Target, a recombinase family protein from Bacillota: MSKLSVKNEGRKVMIYGYARVSTKGQAKEGNGLESQKKEILKKYENAKIYEESYTGTKTDRPVFNKVLDQLQEGDTLVVAKLDRLARNTIEGIRIVEDLFAKGVAVHVLNVGLLENTTMGKFFLTTMLAVAEMERNTIIERTQAGKE

Starting design, a 90-residue minibinder: QLSRTKKVIIELAKAVGIDVKELFEEYEKELAQNDSGFTEDQIMLIAFMAKLNKKFKAASEKELKKIMSTTSKVLIKNGIKEEIIDKYLQ

In silico complex, binder last:
């Protein structure tokens, strides 16, 4: 019984960093893994950083999934930019919502710290609203293109 | 050429006191660094959010609430459903 119980006493909250490039060796200046790592460590010097290179035709992210599995309530996930988490803003919002449900904060360095607070919800709401506007614009252009 | 989405983002910036020239400078910087599948509209949003975050750091709690309210009003004026906004403001 007691050996199988997880004791919460004494666990320190963790800062996890995640850095990713879209293709091997094609990162633009300032977007490489070293630059992302430096930005994350500048803000959180004790961050445990995971790095991933996407080099295949699949969208699978085994390193990112490993990070998600390790995140616990009170932890923070840090990325340099939102596009490190997601291919589009809707996917990014879903990831952040899932992390909020786990009690995990998300710090997107060029946007802000997103927590399940009024401020974090405001950022998500604003992002969702603009993503919805963009989706409607795409539909309108498809319909206009019929002419 | 400005999309409808970019026009709304510019309206948001004006409403909350973000300098439009500075917004475009941030947008151009983010666009030049973009190596992802994010669209120009998404990059403009990110630029806006970066500028808004900077303004939040300088703002009192009362100013923050006003910025949130003003932003929400502009979004609603431009057709965003209130149910989306209310969902995240609890």
């Amino acid at each position: 019984m007691s050996k199988l119980s997880v004791k919460n006493e004494g666990r320190k909250v963790m800062i996890y960093g995640y850095a990713r490039v879209s293709t091997k060796g094609q990162a633009k200046e300032g977007n490489g893994l070293e630059s992302q790592k430096k930005e994350i460590l500048k803000k959180y010097e004790n961050a445990k950083i995971y790095e991933e290179s996407y080099t295949g035709t699949k969208t699978d992210r085994p390193v990112f999934n490993k990070v998600l599995d390790q995140l616990q309530e009170g932890d923070t996930l840090v990325v340099a930019k939102l596009d490190r988490l997601a291919r589009n803003t809707i996917e990014g919002i879903r990831i952040v919502e899932d992390l909020f449900a786990k009690g995990v904060a998300v710090h997107v360095l060029n946007v802000g710290l997103l927590e399940n607070t009024t401020m974090g919800k405001f950022f998500l709401t604003t992002m969702l609203a603009v993503a919805e506007m963009e989706r409607n614009t795409i539909i309108e252009r498809t319909q206009a293109g019929k002419e | 050429q400005l999309s409808r989405t970019k026009k709304v983002i510019i309206e948001l910036a004006k409403a909350v006191g973000i300098d439009v020239k500075e917004l475009f400078e941030e947008y151009e910087k983010e666009l030049a660094q973009n190596d992802s599948g994010f669209t120009e509209d998404q990059i403009m949003l990110i630029a806006f959010m970066a500028k808004l975050n900077k303004k939040f750091k300088a703002a009192s709690e009362k100013e923050l609430k006003k910025i949130m309210s003003t932003t929400s009003k502009v979004l609603i004026k431009n057709g965003i459903k209130e149910e989306i906004i209310d969902k995240y403001l609890q």

The site has a hydrophobic helical face, including target Met119, Phe122, Phe123, Met127, Val130 and Met133, met mainly by binder helices 3 and 4. Binder helix 2 and the following loop meet a polar patch around target Lys28, Asn31, Lys81, Asp83 and Arg84. All structures and effects on binding here are computed predictions, not measurements.

## Design 1

Problem: What does Leu45Phe, in binder helix 3, do?

Solution: It is predicted to boost binding, and this design becomes the current lead. The ring keeps leucine's contacts with target Met127 and Val130 and also reaches target Phe123 and Thr126, probably covering the hydrophobic face more fully.

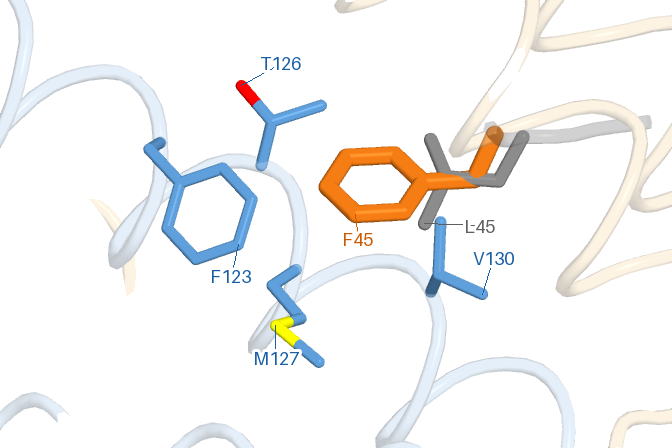
Leu45Phe, with the old side chain gray, the new one orange, and target Phe123, Thr126, Met127 and Val130 blue. In every panel, a dashed line is a polar contact in that particular model; the text goes by what most predictions agree on, which may be fewer bonds.

## Design 2

Problem: How does the current lead fare with Glu30Thr+Ile85Lys+Lys87Tyr?

Solution: Computed binding goes down sharply. In helix 2, Thr30 loses glutamate's salt bridge to target Lys81 and hydrogen bond to target Asn110. In helix 5, Tyr87 loses the salt bridge to target Glu97, and Lys85 finds no lasting partner. The missing charge pairs are plausible causes.

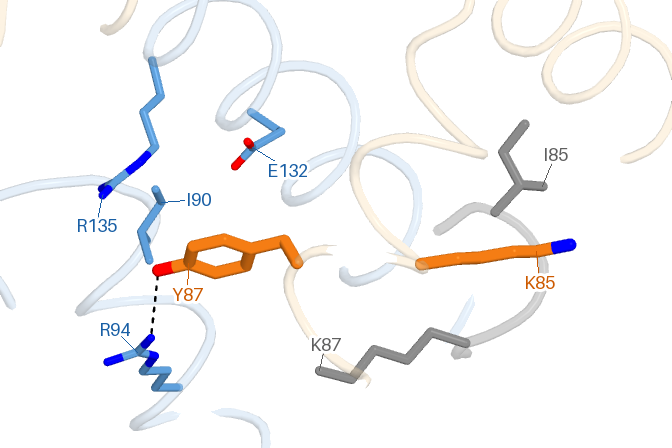
Lys87Tyr and Ile85Lys near target Ile90, Arg94, Glu132 and Arg135, with the old binder overlaid on the new pose.

## Design 3

Problem: What follows from Leu12Lys+Ile80Met+Lys87Met?

Solution: The set is predicted to diminish binding greatly. Met80 adds target Leu128 to its loop's contacts, but the salt bridge to target Glu97 disappears. Lys12, in helix 1, lies against target Thr126, possibly placing a charge too near the hydrophobic face.

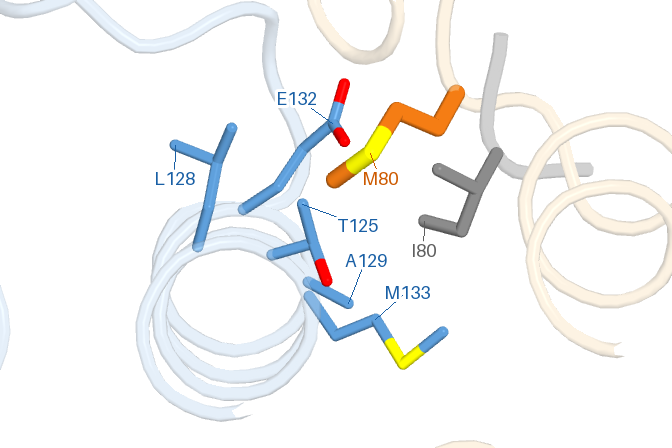
Ile80Met beside target Leu128, Ala129 and Met133.

## Design 4

Problem: What is the effect of Phe56Met, in helix 3?

Solution: Computed binding goes down. Phenylalanine only grazes target Met119, whereas methionine rests against target Met119 and Phe122, so the local contacts do not explain the decline.

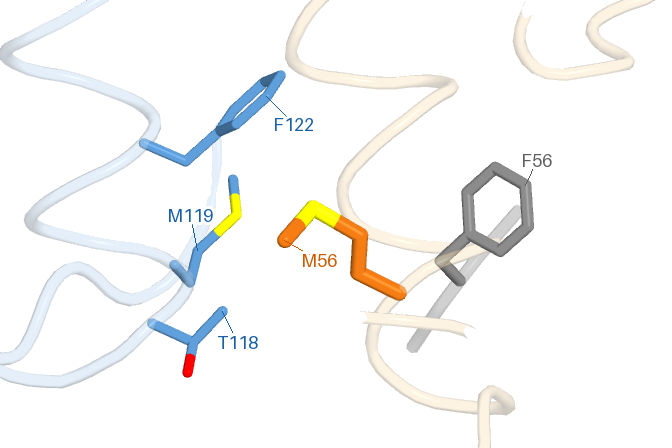
Phe56Met with target Thr118, Met119 and Phe122.

## Design 5

Problem: How does Asp35Glu+Asp41Glu+Leu89Val compare with the current lead?

Solution: Predicted binding holds steady, and the lead stays. Loop residue 35 trades its salt bridge to target Arg84 for hydrogen bonds to target Lys28 and Asn31, and escapes the like charge of target Asp83; these effects may cancel. Glu41 still sits near target Glu134, and Val89 lets go of target Lys121.

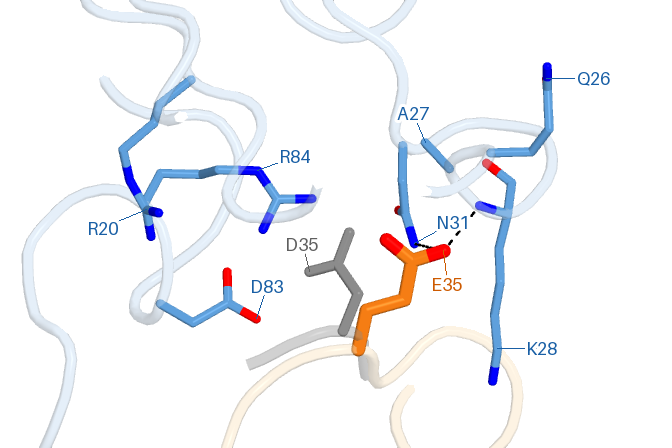
Asp35Glu among target Lys28, Asn31, Asp83 and Arg84.

## Design 6

Problem: What happens with Gly37Asp+Leu64Val+Lys87Gly?

Solution: These substitutions are predicted to diminish binding. Loop residue Asp37 gains a backbone hydrogen bond with target Arg87, but the shorter Val64 no longer reaches target Thr118, and Gly87 cannot pair with target Glu97. Glycine may also loosen helix 5.

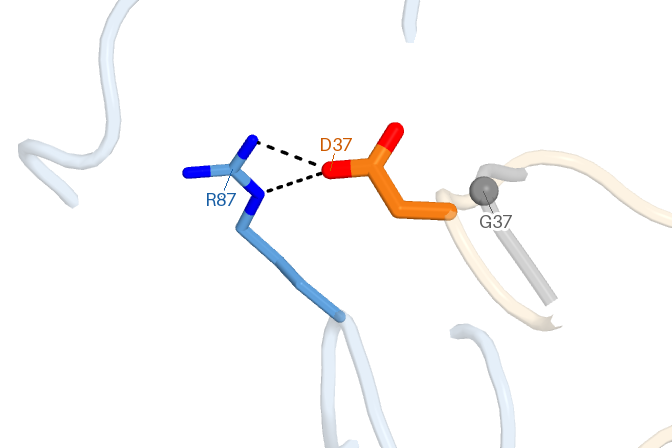
Gly37Asp next to target Arg87.

## Design 7

Problem: What does Ile80Val do in the loop after helix 4?

Solution: It sends computed binding down. Valine keeps the contact with target Ala129 and adds target Met133 despite being smaller, so the contacts offer no clear reason.

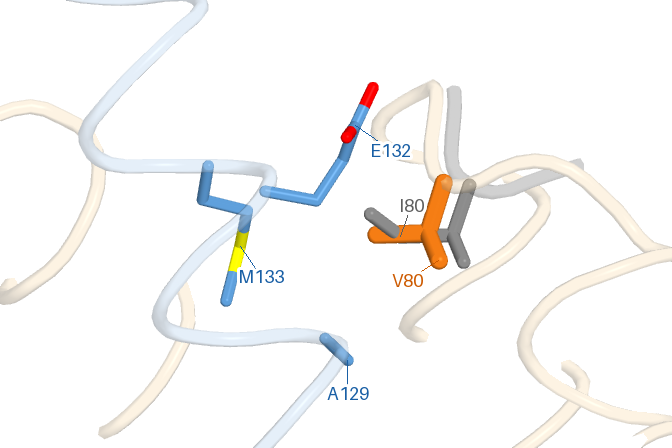
Ile80Val with target Ala129, Glu132 and Met133.

## Design 8

Problem: How does Phe48Ser+Ile85Leu+Lys87Leu fare?

Solution: Computed binding goes down. Leu85 sits more snugly against target Thr125, but Ser48, in helix 3, gives up the aromatic contact with target Phe122, and Leu87 forfeits the salt bridge to target Glu97. The losses seem to outweigh the gain.

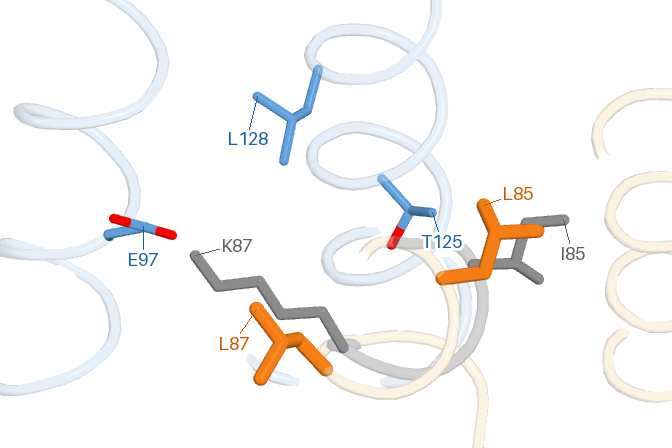
Lys87Leu and Ile85Leu near target Glu97, Thr125 and Leu128.

## Design 9

Problem: What comes of Phe45Leu+Met49Gly+Phe56Met, all in helix 3?

Solution: The combination is predicted to boost binding greatly and becomes the current lead. Gly49 gives up methionine's packing against target Phe122 and Phe123 and only brushes the surface. Leu45 keeps target Met127 and Val130, exchanging target Phe123 and Thr126 for Thr89 and Ala131. Met56 meets target Met119 and Phe122.

Removing bulk at binder position 49 may let the helix settle closer, though no design isolates that substitution. Context evidently matters, since the earlier single substitutions favor phenylalanine at both 45 and 56.

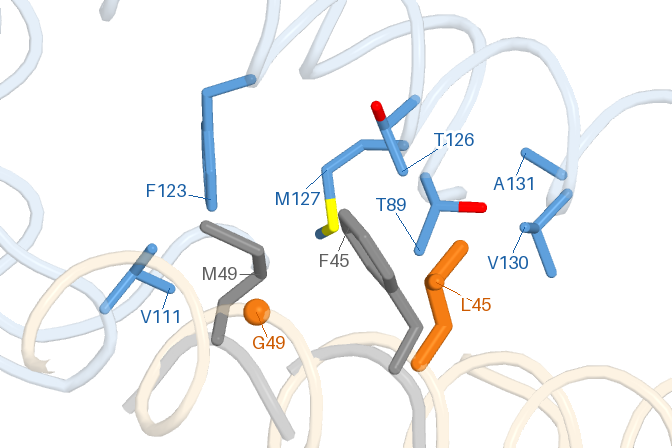
Phe45Leu and Met49Gly facing target Thr89, Val111, Phe123, Met127, Val130 and Ala131.

## Design 10

Problem: How does the new lead respond to Gln33Glu, in helix 2?

Solution: Computed binding is essentially unchanged, and Gln33 stays. A hydrogen bond to target Lys81 becomes a salt bridge, while the backbone bond to target Asn31 persists. Binder Glu30 already pairs with that lysine, so another charge may add little.

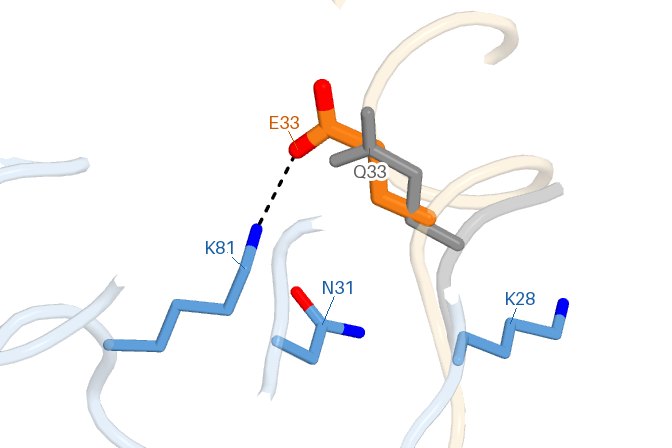
Gln33Glu with target Lys28, Asn31 and Lys81.

## Design 11

Problem: What does Ser72Phe do in helix 4?

Solution: It leaves predicted binding about level and is not kept. The ring lies against target Phe122, which serine hardly reaches, but binder Met68 and Leu75 lose contact with target Thr118 and Thr126, respectively, perhaps offsetting the gain.

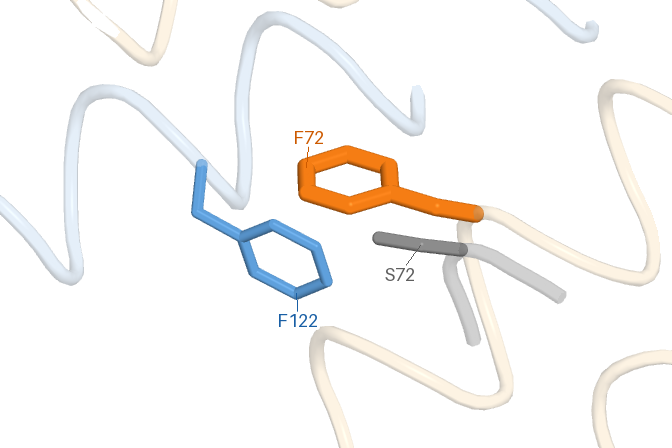
Ser72Phe beside target Phe122.

## Design 12

Problem: What is the result of Ala32Val+Gln42Arg+Gly49Ser?

Solution: Computed binding goes down. Val32 preserves the backbone bond to target Lys28, and Arg42, in helix 3, gains a salt bridge to target Glu134. Ser49 presses on target Phe123 and Met127, where even a small side chain might hold the helix away; binder Ile46 does lose touch with target Thr89.

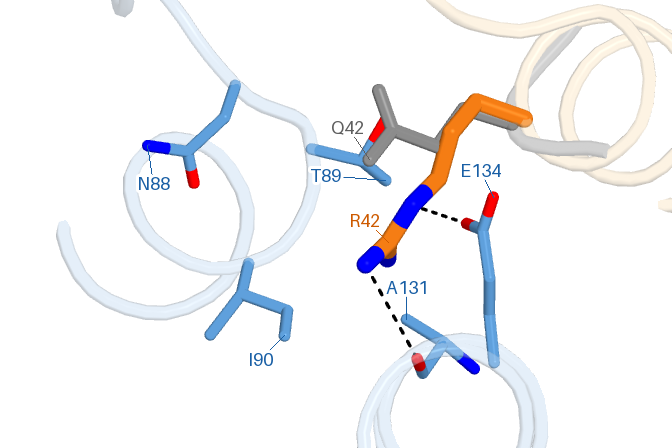
Gln42Arg among target Asn88, Thr89, Ile90, Ala131 and Glu134.

## Design 13

Problem: How does Lys57Ser, in helix 3, affect the design?

Solution: Little change in binding is predicted, and the lead keeps Lys57. Serine drops a salt bridge to target Glu115 and a hydrogen bond to the backbone of target Leu113, suggesting that these links contribute little, perhaps because water competes for them.

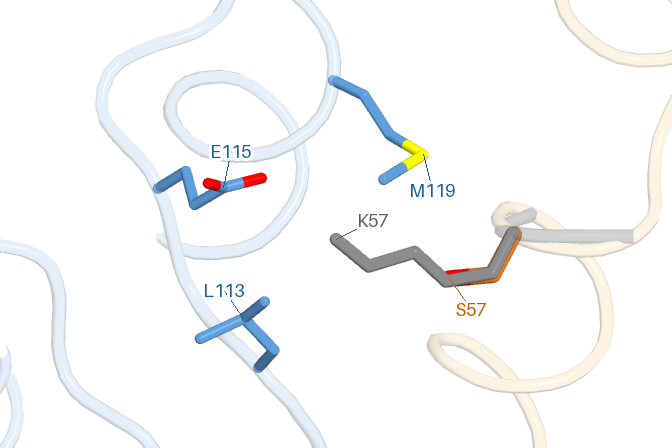
Lys57Ser near target Leu113, Glu115 and Met119.

## Design 14

Problem: What follows from Tyr88Ile, in helix 5?

Solution: Computed binding stays about the same, so the lead stands. Isoleucine retains the contact with target Thr125 and adds target Phe122, so an aromatic ring appears unnecessary here.

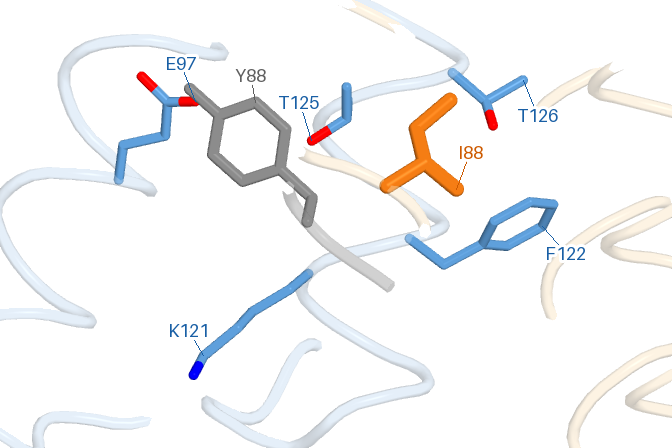
Tyr88Ile with target Lys121, Phe122 and Thr125.

## Design 15

Problem: What happens with Ile46Glu+Leu52Ala+Leu64Gln?

Solution: Together they are predicted to diminish binding severely. Glu46 forms hydrogen bonds but abandons isoleucine's packing against target Leu82, Thr89 and Val111. Ala52 falls short of target Phe123, and Gln64 only skims target Met119. The new polar bonds probably cannot repay so much lost hydrophobic contact.

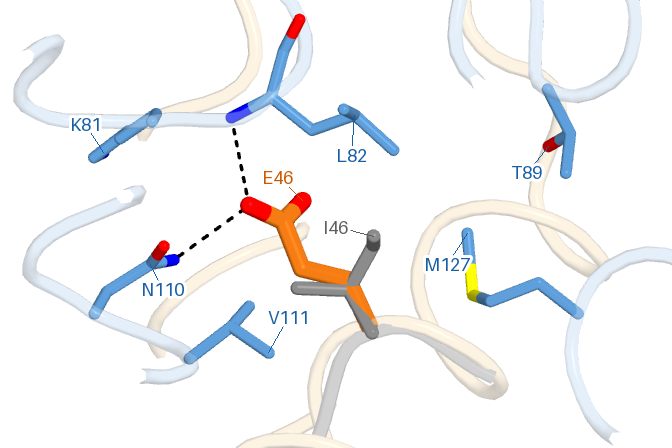
Ile46Glu among target Leu82, Thr89, Asn110 and Val111.

## Design 16

Problem: How does Glu30Thr+Leu45Trp+Met68Phe compare with the current lead?

Solution: Computed binding goes down steeply. Thr30 again loses the bonds to target Lys81 and Asn110, while Phe68 keeps methionine's partners. Trp45 reaches target Leu82, Phe123 and Thr126, but binder positions 38, 45 and 46 all part from target Thr89. Crowding, the lost salt bridge, or both may be responsible.

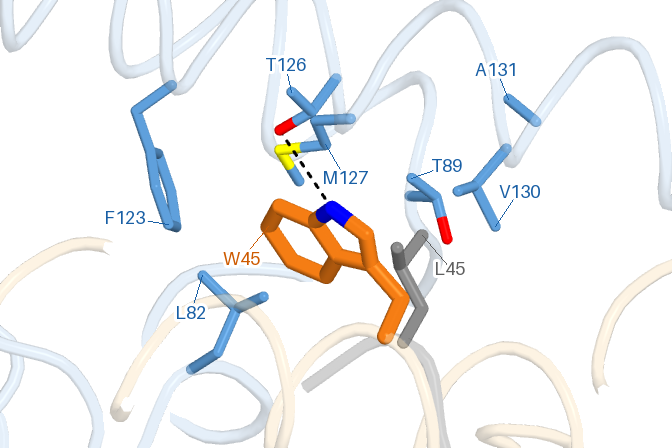
Leu45Trp facing target Leu82, Thr89, Phe123, Thr126 and Met127.

## Design 17

Problem: What is the effect of Val8Leu+Asp35Tyr+Gly49Phe?

Solution: This set is predicted to diminish binding greatly. Leu8 still meets target Met133, but Tyr35 loses the salt bridge to target Arg84, and Phe49 sets a large ring against target Val111, Phe122, Phe123 and Thr126. The binder shifts, possibly wedged by that ring, and backbone bonds to target Lys28 and Asn31 break.

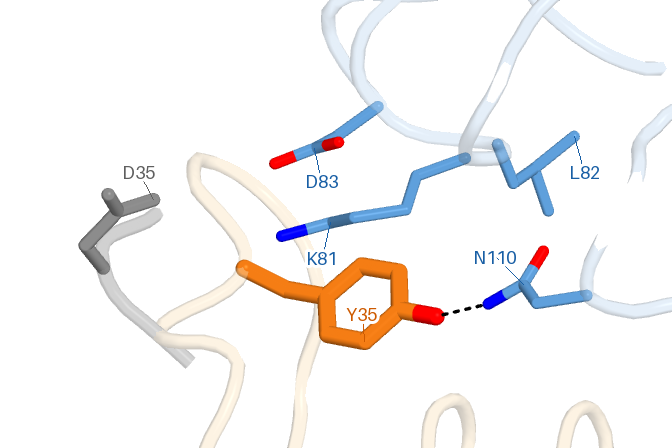
Asp35Tyr near target Lys81, Asp83 and Asn110, with the old binder overlaid on the new pose.

## Design 18

Problem: What does Leu89Ala do near the binder's C-terminus?

Solution: Computed binding barely moves, and the substitution is not kept. Neither side chain has a lasting contact with the target, which likely explains the indifference.

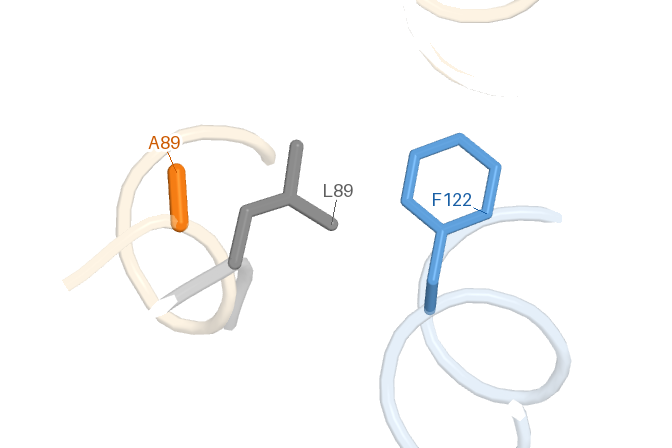
Leu89Ala with target Phe122.

## What the target wants

The best overall is design 9, with computed binding far above that of the start. Position 45 has returned to leucine, so its net change is Met49Gly+Phe56Met.

Final sequence: QLSRTKKVIIELAKAVGIDVKELFEEYEKELAQNDSGFTEDQIMLIAFGAKLNKKMKAASEKELKKIMSTTSKVLIKNGIKEEIIDKYLQ

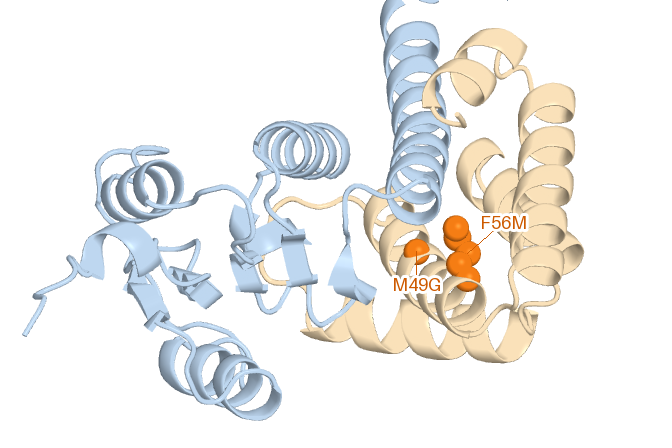
The final complex, with the target pale blue, the binder pale orange, and side chains that differ from the start as orange spheres.

The predictions favor a close hydrophobic fit along binder helix 3: Leu45, Ile46 and Leu52 against the target's nonpolar surface, with glycine at 49 and, in that setting, methionine at 56. Binder Phe38, Leu64, Met68 and Leu75 extend the packing, and isoleucine is preferred to valine at 80. At the polar patch, the favored design pairs binder Glu30 with target Lys81 and binder Asp35 with target Arg84. Binder positions 33, 57, 72, 88 and 89 tolerate the substitutions tried.

The predictions disfavor designs that add a side chain back at binder position 49, put tryptophan at 45, make the hydrophobic contacts small or polar, or remove Glu30. Designs that replace binder Lys87 also lose ground, although its salt bridge is absent from the final interface. These cautions all come from combined substitutions, so each position's share remains uncertain.